# Redesigning a nanobody against an Oceanospirillum globin

The target is a globin from Oceanospirillum.

Target sequence: MTTEAKQDPRPYGTEDASFQAAGGEEGIKKLVDAFYKAMDTLPEAKRIRDMHDADLTVSADKLYRFLCGWLGGPTLFREKYGPIAIPRAHAHLDIGIAERDAWLLCMKEALKDQDYADDFKEYLMAQLFRPAEFCRTRD

Starting nanobody, numbered sequentially along the chain: QVQLVESGGGLVQAGGSLRLSCAASGFTDDLDFSYWYRQAPGKEREWVAAIFSSGRYTEYADSVKGRFTISRDNAKNTVYLQMNSLKPEDTAVYYCYVLDSKSYWGQGTQVTVSA

Computed backbone of the complex, before any changes:
Amino acid sequence: MTTEAKQDPRPYGTEDASFQAAGGEEGIKKLVDAFYKAMDTLPEAKRIRDMHDADLTVSADKLYRFLCGWLGGPTLFREKYGPIAIPRAHAHLDIGIAERDAWLLCMKEALKDQDYADDFKEYLMAQLFRPAEFCRTRD
Amino acid sequence: QVQLVESGGGLVQAGGSLRLSCAASGFTDDLDFSYWYRQAPGKEREWVAAIFSSGRYTEYADSVKGRFTISRDNAKNTVYLQMNSLKPEDTAVYYCYVLDSKSYWGQGTQVTVSA
């Protein structure tokens, strides 16, 4: 499906264009569900999965709410959890290149299931590199 | 299975330039991420630059931004790192790295920048 992004002429990162390209709140919820399903199943993701509670409900809600605001939609994370402090929230975790990459692989896998434009999938992966890298606590 | 071969390393005077190449084959996914890393003697590997599959999106470490340019030629399956205004601090083994279906490392190429 290559035509939905063409109905919104705004570039990604402008106002809520990325939020709408991600399918709004419903689309981002589906993406996050697929992301954590990938974290449960990819062998490369075992270490980062083990850093999470057995119940992923809070982690998924946090990522969902973060992505909504980060993509230019409603600031749902701040409304429920307060200010975003991604590096500080991960400072106690042992996160190297392998863990950062496992996180990115989970998102890459989750994107395969989404009805997103191909250029948006590439944009999203490129933009998520920075917050993922910012969470590293070691090499 | 992805195979990566770096080339273009060498000895250069401070202020000079080098262009590194990473020839890649065996990609399995449409969405890959290619990177350059470097490792100086006695230090951990550090990220230098990233480029996504289309070549449209790039990112740089602060220490190289404005001096290094990552690019790719998809017809040749090759990623490049153009390194300008080189400093002795840039001396390291430079590694090509690809995140495809899993992570793949090249063998590395030595860059030495003399004062």

All structures and binding effects here are computational predictions, with no experimental measurement behind them.

## 1. F52W and D100E

With F52W and D100E, the nanobody is predicted to bind more weakly than the starting design, which remains our template. In the template, F52 in CDR2 rests against target E122 and M125, and the backbone of D100 in CDR3 hydrogen-bonds to target K108. The new design has no reliable pose. A bulkier tryptophan may crowd the site, but either replacement could be responsible.

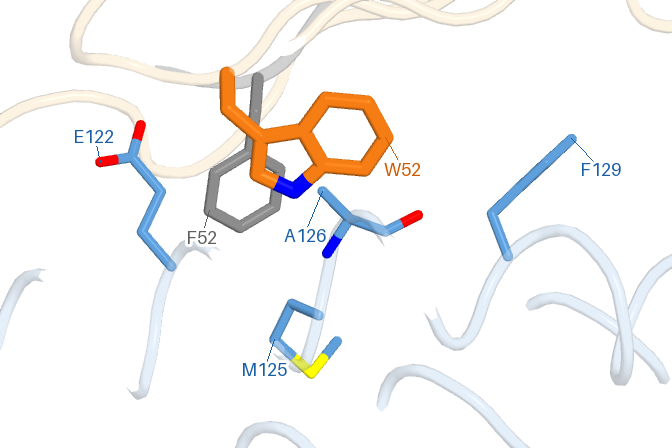
F52W beside target E122, M125, A126 and F129, with the old side chain gray, the new one orange and target residues blue. Here and below, any dashes link polar atoms that lie close in one sampled model; only those that persist from model to model count as bonds in the text.

## 2. F33K and S54Y

The design carrying F33K and S54Y is expected to be a weaker binder. F33 in CDR1 lies on the nonpolar target residues A126 and F129, where a charged lysine seems an awkward substitute. S54 in CDR2 hydrogen-bonds to target E122 through both backbone and hydroxyl. No dependable pose emerges to show what the new residues do, and the template stays.

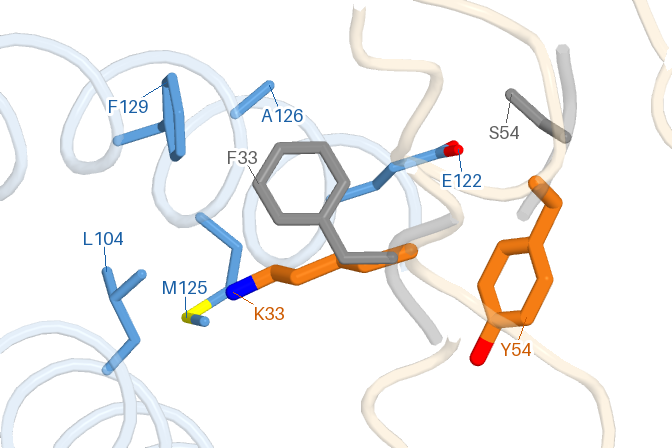
F33K and S54Y, laid onto the template's pose, with target L104, E122, M125, A126 and F129.

## 3. S54M and G55S

S54M together with G55S sends computed binding down. Methionine has no hydroxyl to offer target E122, and serine restricts the CDR2 backbone where G55 only grazed that glutamate. Either could unsettle the loop, though the pose is too uncertain to tell. Neither is kept.

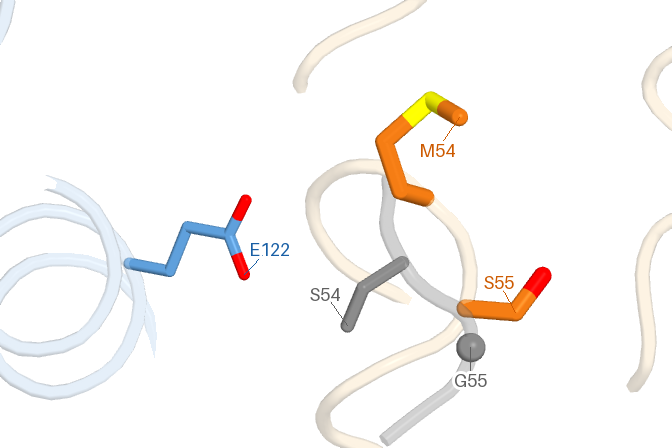
S54M and G55S next to target E122.

## 4. D32Y

D32Y is predicted to bind more tightly and becomes the template. This CDR1 position only brushes target K108, as aspartate or as tyrosine, so the contacts do not explain the gain. An indirect effect on the loop's shape is possible.

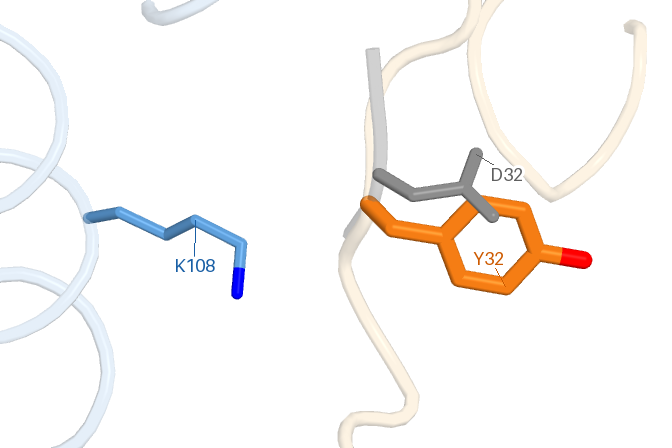
D32Y near target K108.

## 5. F33W and F52Y

When F33W is combined with F52Y, computed binding goes down, and the template is unchanged. Binder F33 now sits on target M125, and tryptophan extends that contact to A126. Binder Y52 covers target E122 and M125 as phenylalanine did. However, backbone hydrogen bonds disappear between binder S54 and target E122, and between binder Y60 and target R130. I suspect the larger side chains nudge CDR2 out of position.

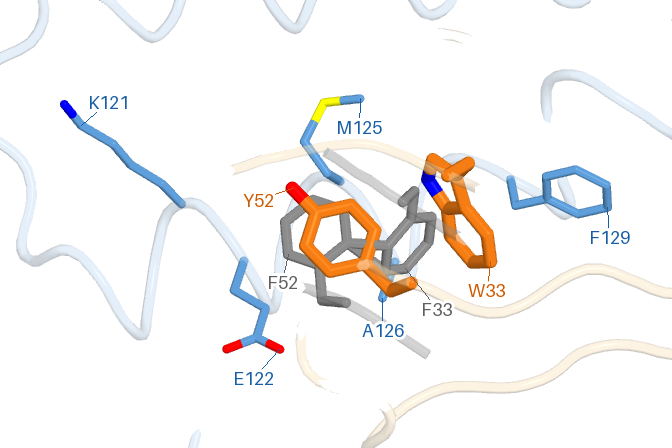
F52Y and F33W with target K121, E122, M125, A126 and F129.

## 6. L99Y

L99Y is expected to be a much weaker binder and is set aside. L99 in CDR3 fits against target D101 and L105, whereas the tyrosine design cannot be placed with confidence. A long, flat ring probably fits this stretch of helix less well than a branched leucine.

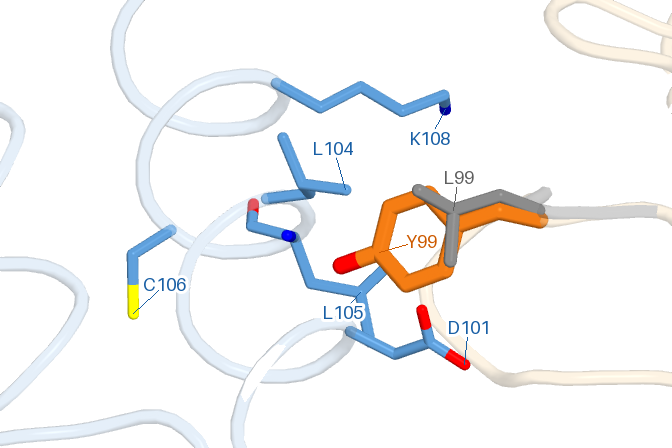
L99Y, laid onto the template's pose, with target D101, L104, L105, C106 and K108.

## 7. R56K and S103R

Computed binding goes up with R56K and S103R, and both enter the template. In CDR2, R56 skimmed target D119 and E122, while lysine makes no lasting contact. In CDR3, S103 had no steady partner, but arginine reaches target A98 and D101, where its positive charge should suit the aspartate.

Elsewhere, binder L31 gains contact with target M125, binder F52 with target F129, and the backbone of binder R45 hydrogen-bonds to target D139. The arginine is the more visible explanation, but neither replacement is tested alone.

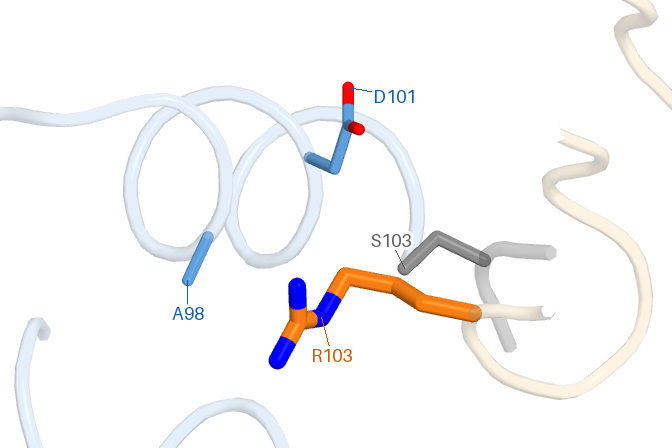
S103R beside target A98 and D101.

## 8. E59W and S101F

The pair E59W and S101F is predicted to bind far more weakly. In CDR2, E59 lies against target F129, and tryptophan spreads across A126, F129 and R130. In CDR3, S101 grazes target E44, L105 and K108, whereas phenylalanine leans on K112.

Salt bridges appear from binder K56 to target E122 and from binder D100 to target K108. Yet binder L31 leaves target M125, and binder E44 and R45 lose target D139. The added bulk may shift the whole nanobody, and the template is retained.

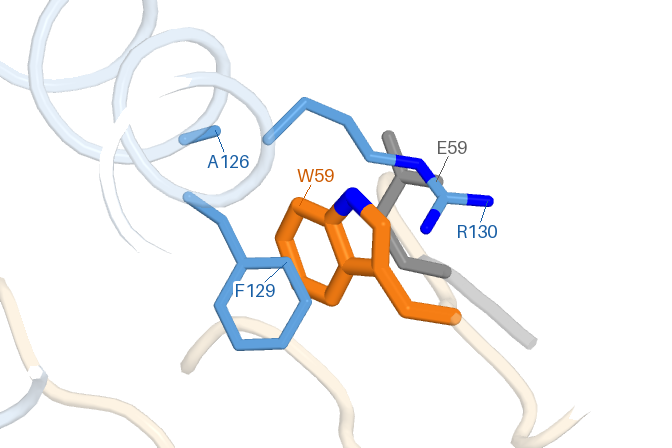
E59W with target A126, F129 and R130.

## 9. S54G and L99V

With S54G and L99V, computed binding falls sharply, so neither is carried forward. Binder G54 keeps the backbone hydrogen bond to target E122 but lacks the hydroxyl's, and neighboring S53 loses its backbone bond to E122. Binder V99 still touches target D101, with less reach than leucine. Binder L31 also comes off target M125. Trimming these side chains plausibly loosens both loops, though their shares cannot be separated.

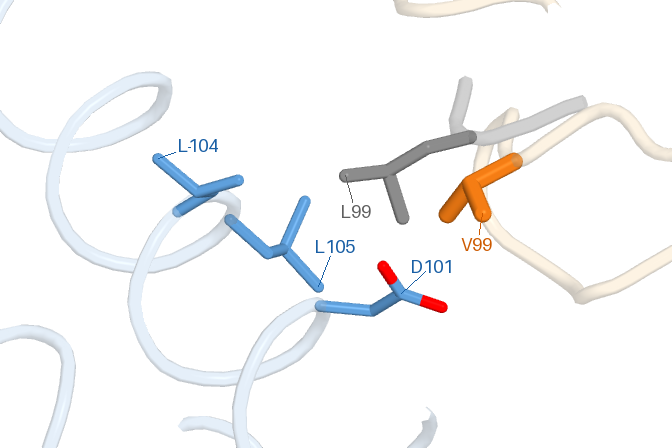
L99V near target D101, L104 and L105.

## 10. L31Y and L99K

Introducing L31Y and L99K gives what is expected to be a far weaker binder. In CDR1, Y31 preserves the backbone hydrogen bond and packing with target K108, but trades E122 and M125 for K121. Binder K99 stays on target D101 and adds a salt bridge to target E44.

Meanwhile, binder S53 and S54 lose their backbone bonds to target E122, and binder F52 leaves target F129. The salt bridge apparently cannot make up for a looser CDR2. The template stands.

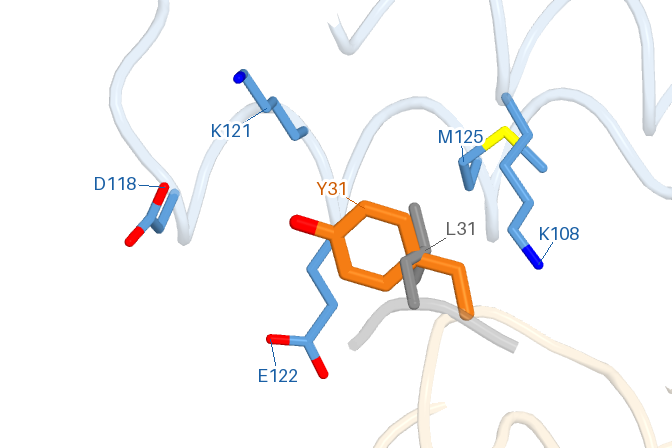
L31Y with target K108, D118, K121, E122 and M125.

## 11. L99Y

On the current template, L99Y is again predicted to bind much more weakly and is dropped. This time there is a pose to inspect: tyrosine touches target L105 as well as leucine's partner D101. Binder F33 gains target A126 and F129, but binder L31 loses target M125 and binder F52 loses target F129. The ring seems to be accommodated at the expense of packing elsewhere.

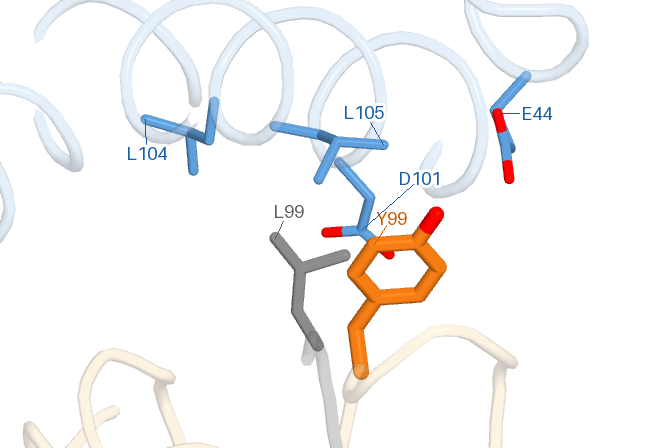
L99Y with target E44, D101, L104 and L105.

## 12. F33I and Y97K

F33I with Y97K is expected to be a stronger binder and takes over as the template. Binder F33 pressed on target K108 and M125, while isoleucine only skims L104, M125 and F129. Y97 in CDR3 lay against target I97 and D101 and hydrogen-bonded to the latter, while lysine has no steady contact.

The new interactions come from neighbors: binder Y35 and Y37 now hydrogen-bond to target D101, and Y35 also packs against it. Binder E44 moves away from target D139, relieving a close approach of like charges, although binder R45 loses its bond there. Removing the two rings may let the tyrosines settle onto D101, but neither replacement can be credited alone.

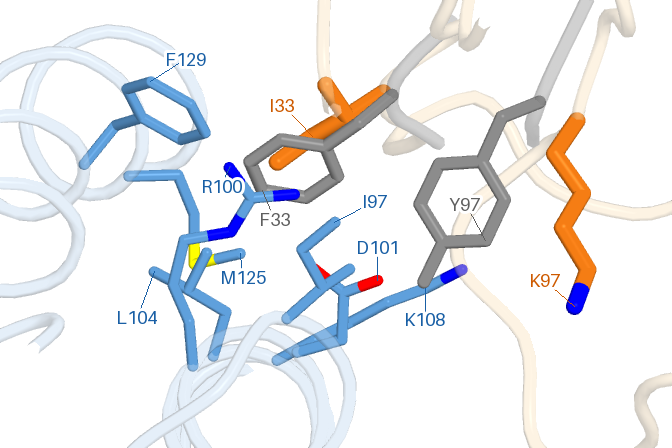
F33I and Y97K with target I97, R100, D101, L104, K108, M125 and F129.

## 13. D30S and K102R

D30S and K102R leave computed binding about the same, and the template holds. Position 30 in CDR1 has no steady target contact with either side chain. At position 102 in CDR3, arginine keeps lysine's charge and its glancing contact with target E44.

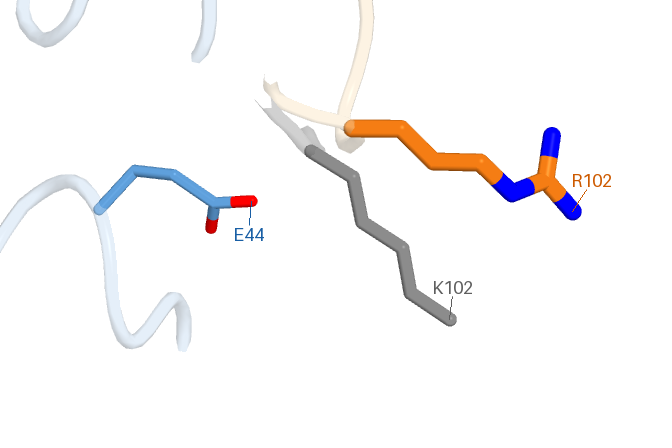
K102R near target E44.

## 14. S34M and K102G

The design with S34M and K102G is predicted to bind about as tightly as the template and is not adopted. Neither serine nor methionine at CDR1 position 34 engages the target. Binder G102 gives up the marginal contact with target E44, while binder D100 gains a salt bridge to target K108. The side chain at 102 appears to matter little.

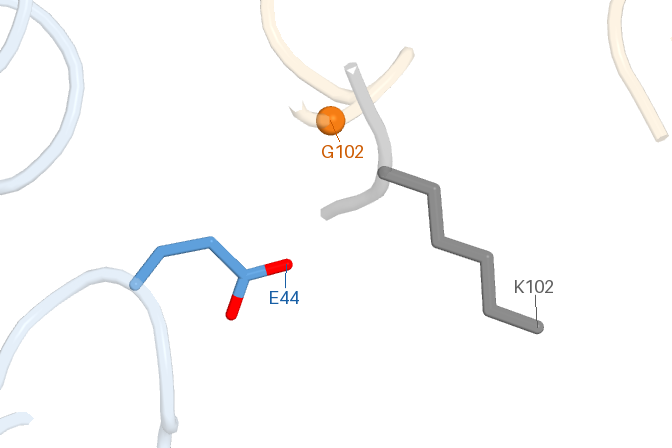
K102G near target E44.

## 15. Y35P

Y35P drives computed binding steeply down and is discarded. Binder Y35 bridges target D101 and F129, hydrogen-bonding to the aspartate and packing on both. Proline retains only F129. Binder Y37 also loses its bond to target D101, binder E59 comes off target F129 and R130, and binder E44 again approaches target D139. A new salt bridge from binder D62 to target R130 does not compensate. Proline removes the ring and hydroxyl and may also distort the strand.

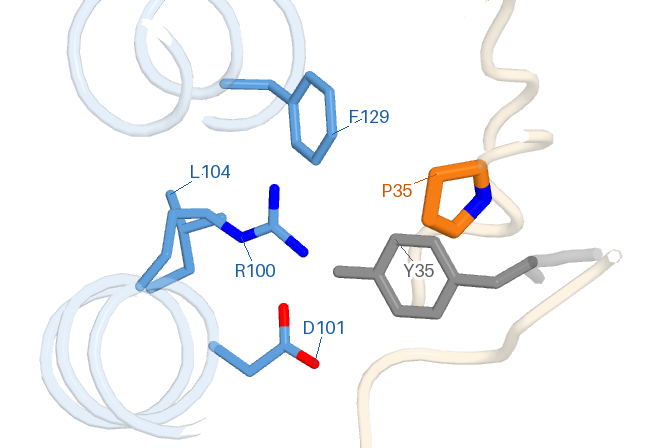
Y35P with target R100, D101, L104 and F129.

## 16. I33P and D100Y

Combining I33P and D100Y is expected to make a much weaker binder, so the template stays. Binder P33 exchanges light contacts with target L104, M125 and F129 for a light one with K108. Binder Y100 grazes target L105, as aspartate did, plus K108.

Binder Y35 and Y37 lose their hydrogen bonds to target D101. Like charges also meet, binder E44 with target D139 and binder K65 with target R130. Proline may disturb the strand carrying those tyrosines, though D100Y could contribute.

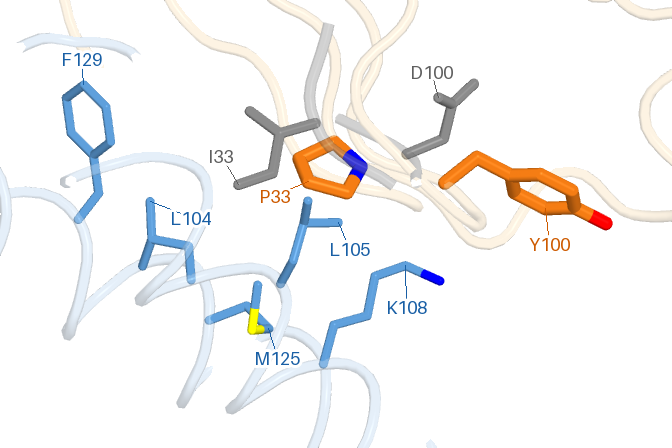
I33P and D100Y with target L104, L105, K108, M125 and F129.

## What this globin wants from a binder

The best design is design 12, carrying D32Y, F33I, R56K, Y97K and S103R. It is predicted to bind far more tightly than the starting nanobody, with a confidently modelled interface.

Final sequence: QVQLVESGGGLVQAGGSLRLSCAASGFTDDLYISYWYRQAPGKEREWVAAIFSSGKYTEYADSVKGRFTISRDNAKNTVYLQMNSLKPEDTAVYYCKVLDSKRYWGQGTQVTVSA

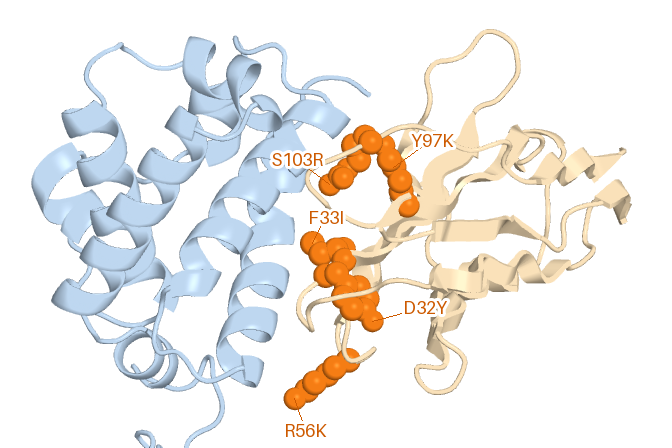
The final complex, with the target pale blue, the binder pale orange and side chains that differ from the start as orange spheres.

The predictions favor hydrogen-bonding partners for the target's acidic residues: binder Y35 and Y37 at D101, with Y37 also bonding to target R100, and binder S54 and the S53 backbone at E122. Acidic binder side chains meet the target's basic ones, D29 at K108 and E59 at R130.

Between these, the models favor well-fitted hydrophobic side chains. Binder Y35, W47, A50 and F52 surround target F129, and binder Y57 covers target Y123 and A126. Binder L31 lies on target M125 while its backbone bonds to K108, and binder L99 fits against target D101, L104 and L105. Binder positions 30, 34 and 102 look tolerant.

The clearest things to avoid are tyrosine at binder position 99 and proline at 35. Every design that changes L99 or S54, or enlarges F52, lowers computed binding, although most carry a second replacement. Keep like charges apart, and be wary of extra bulk or a new salt bridge that costs the existing packing and hydrogen bonds.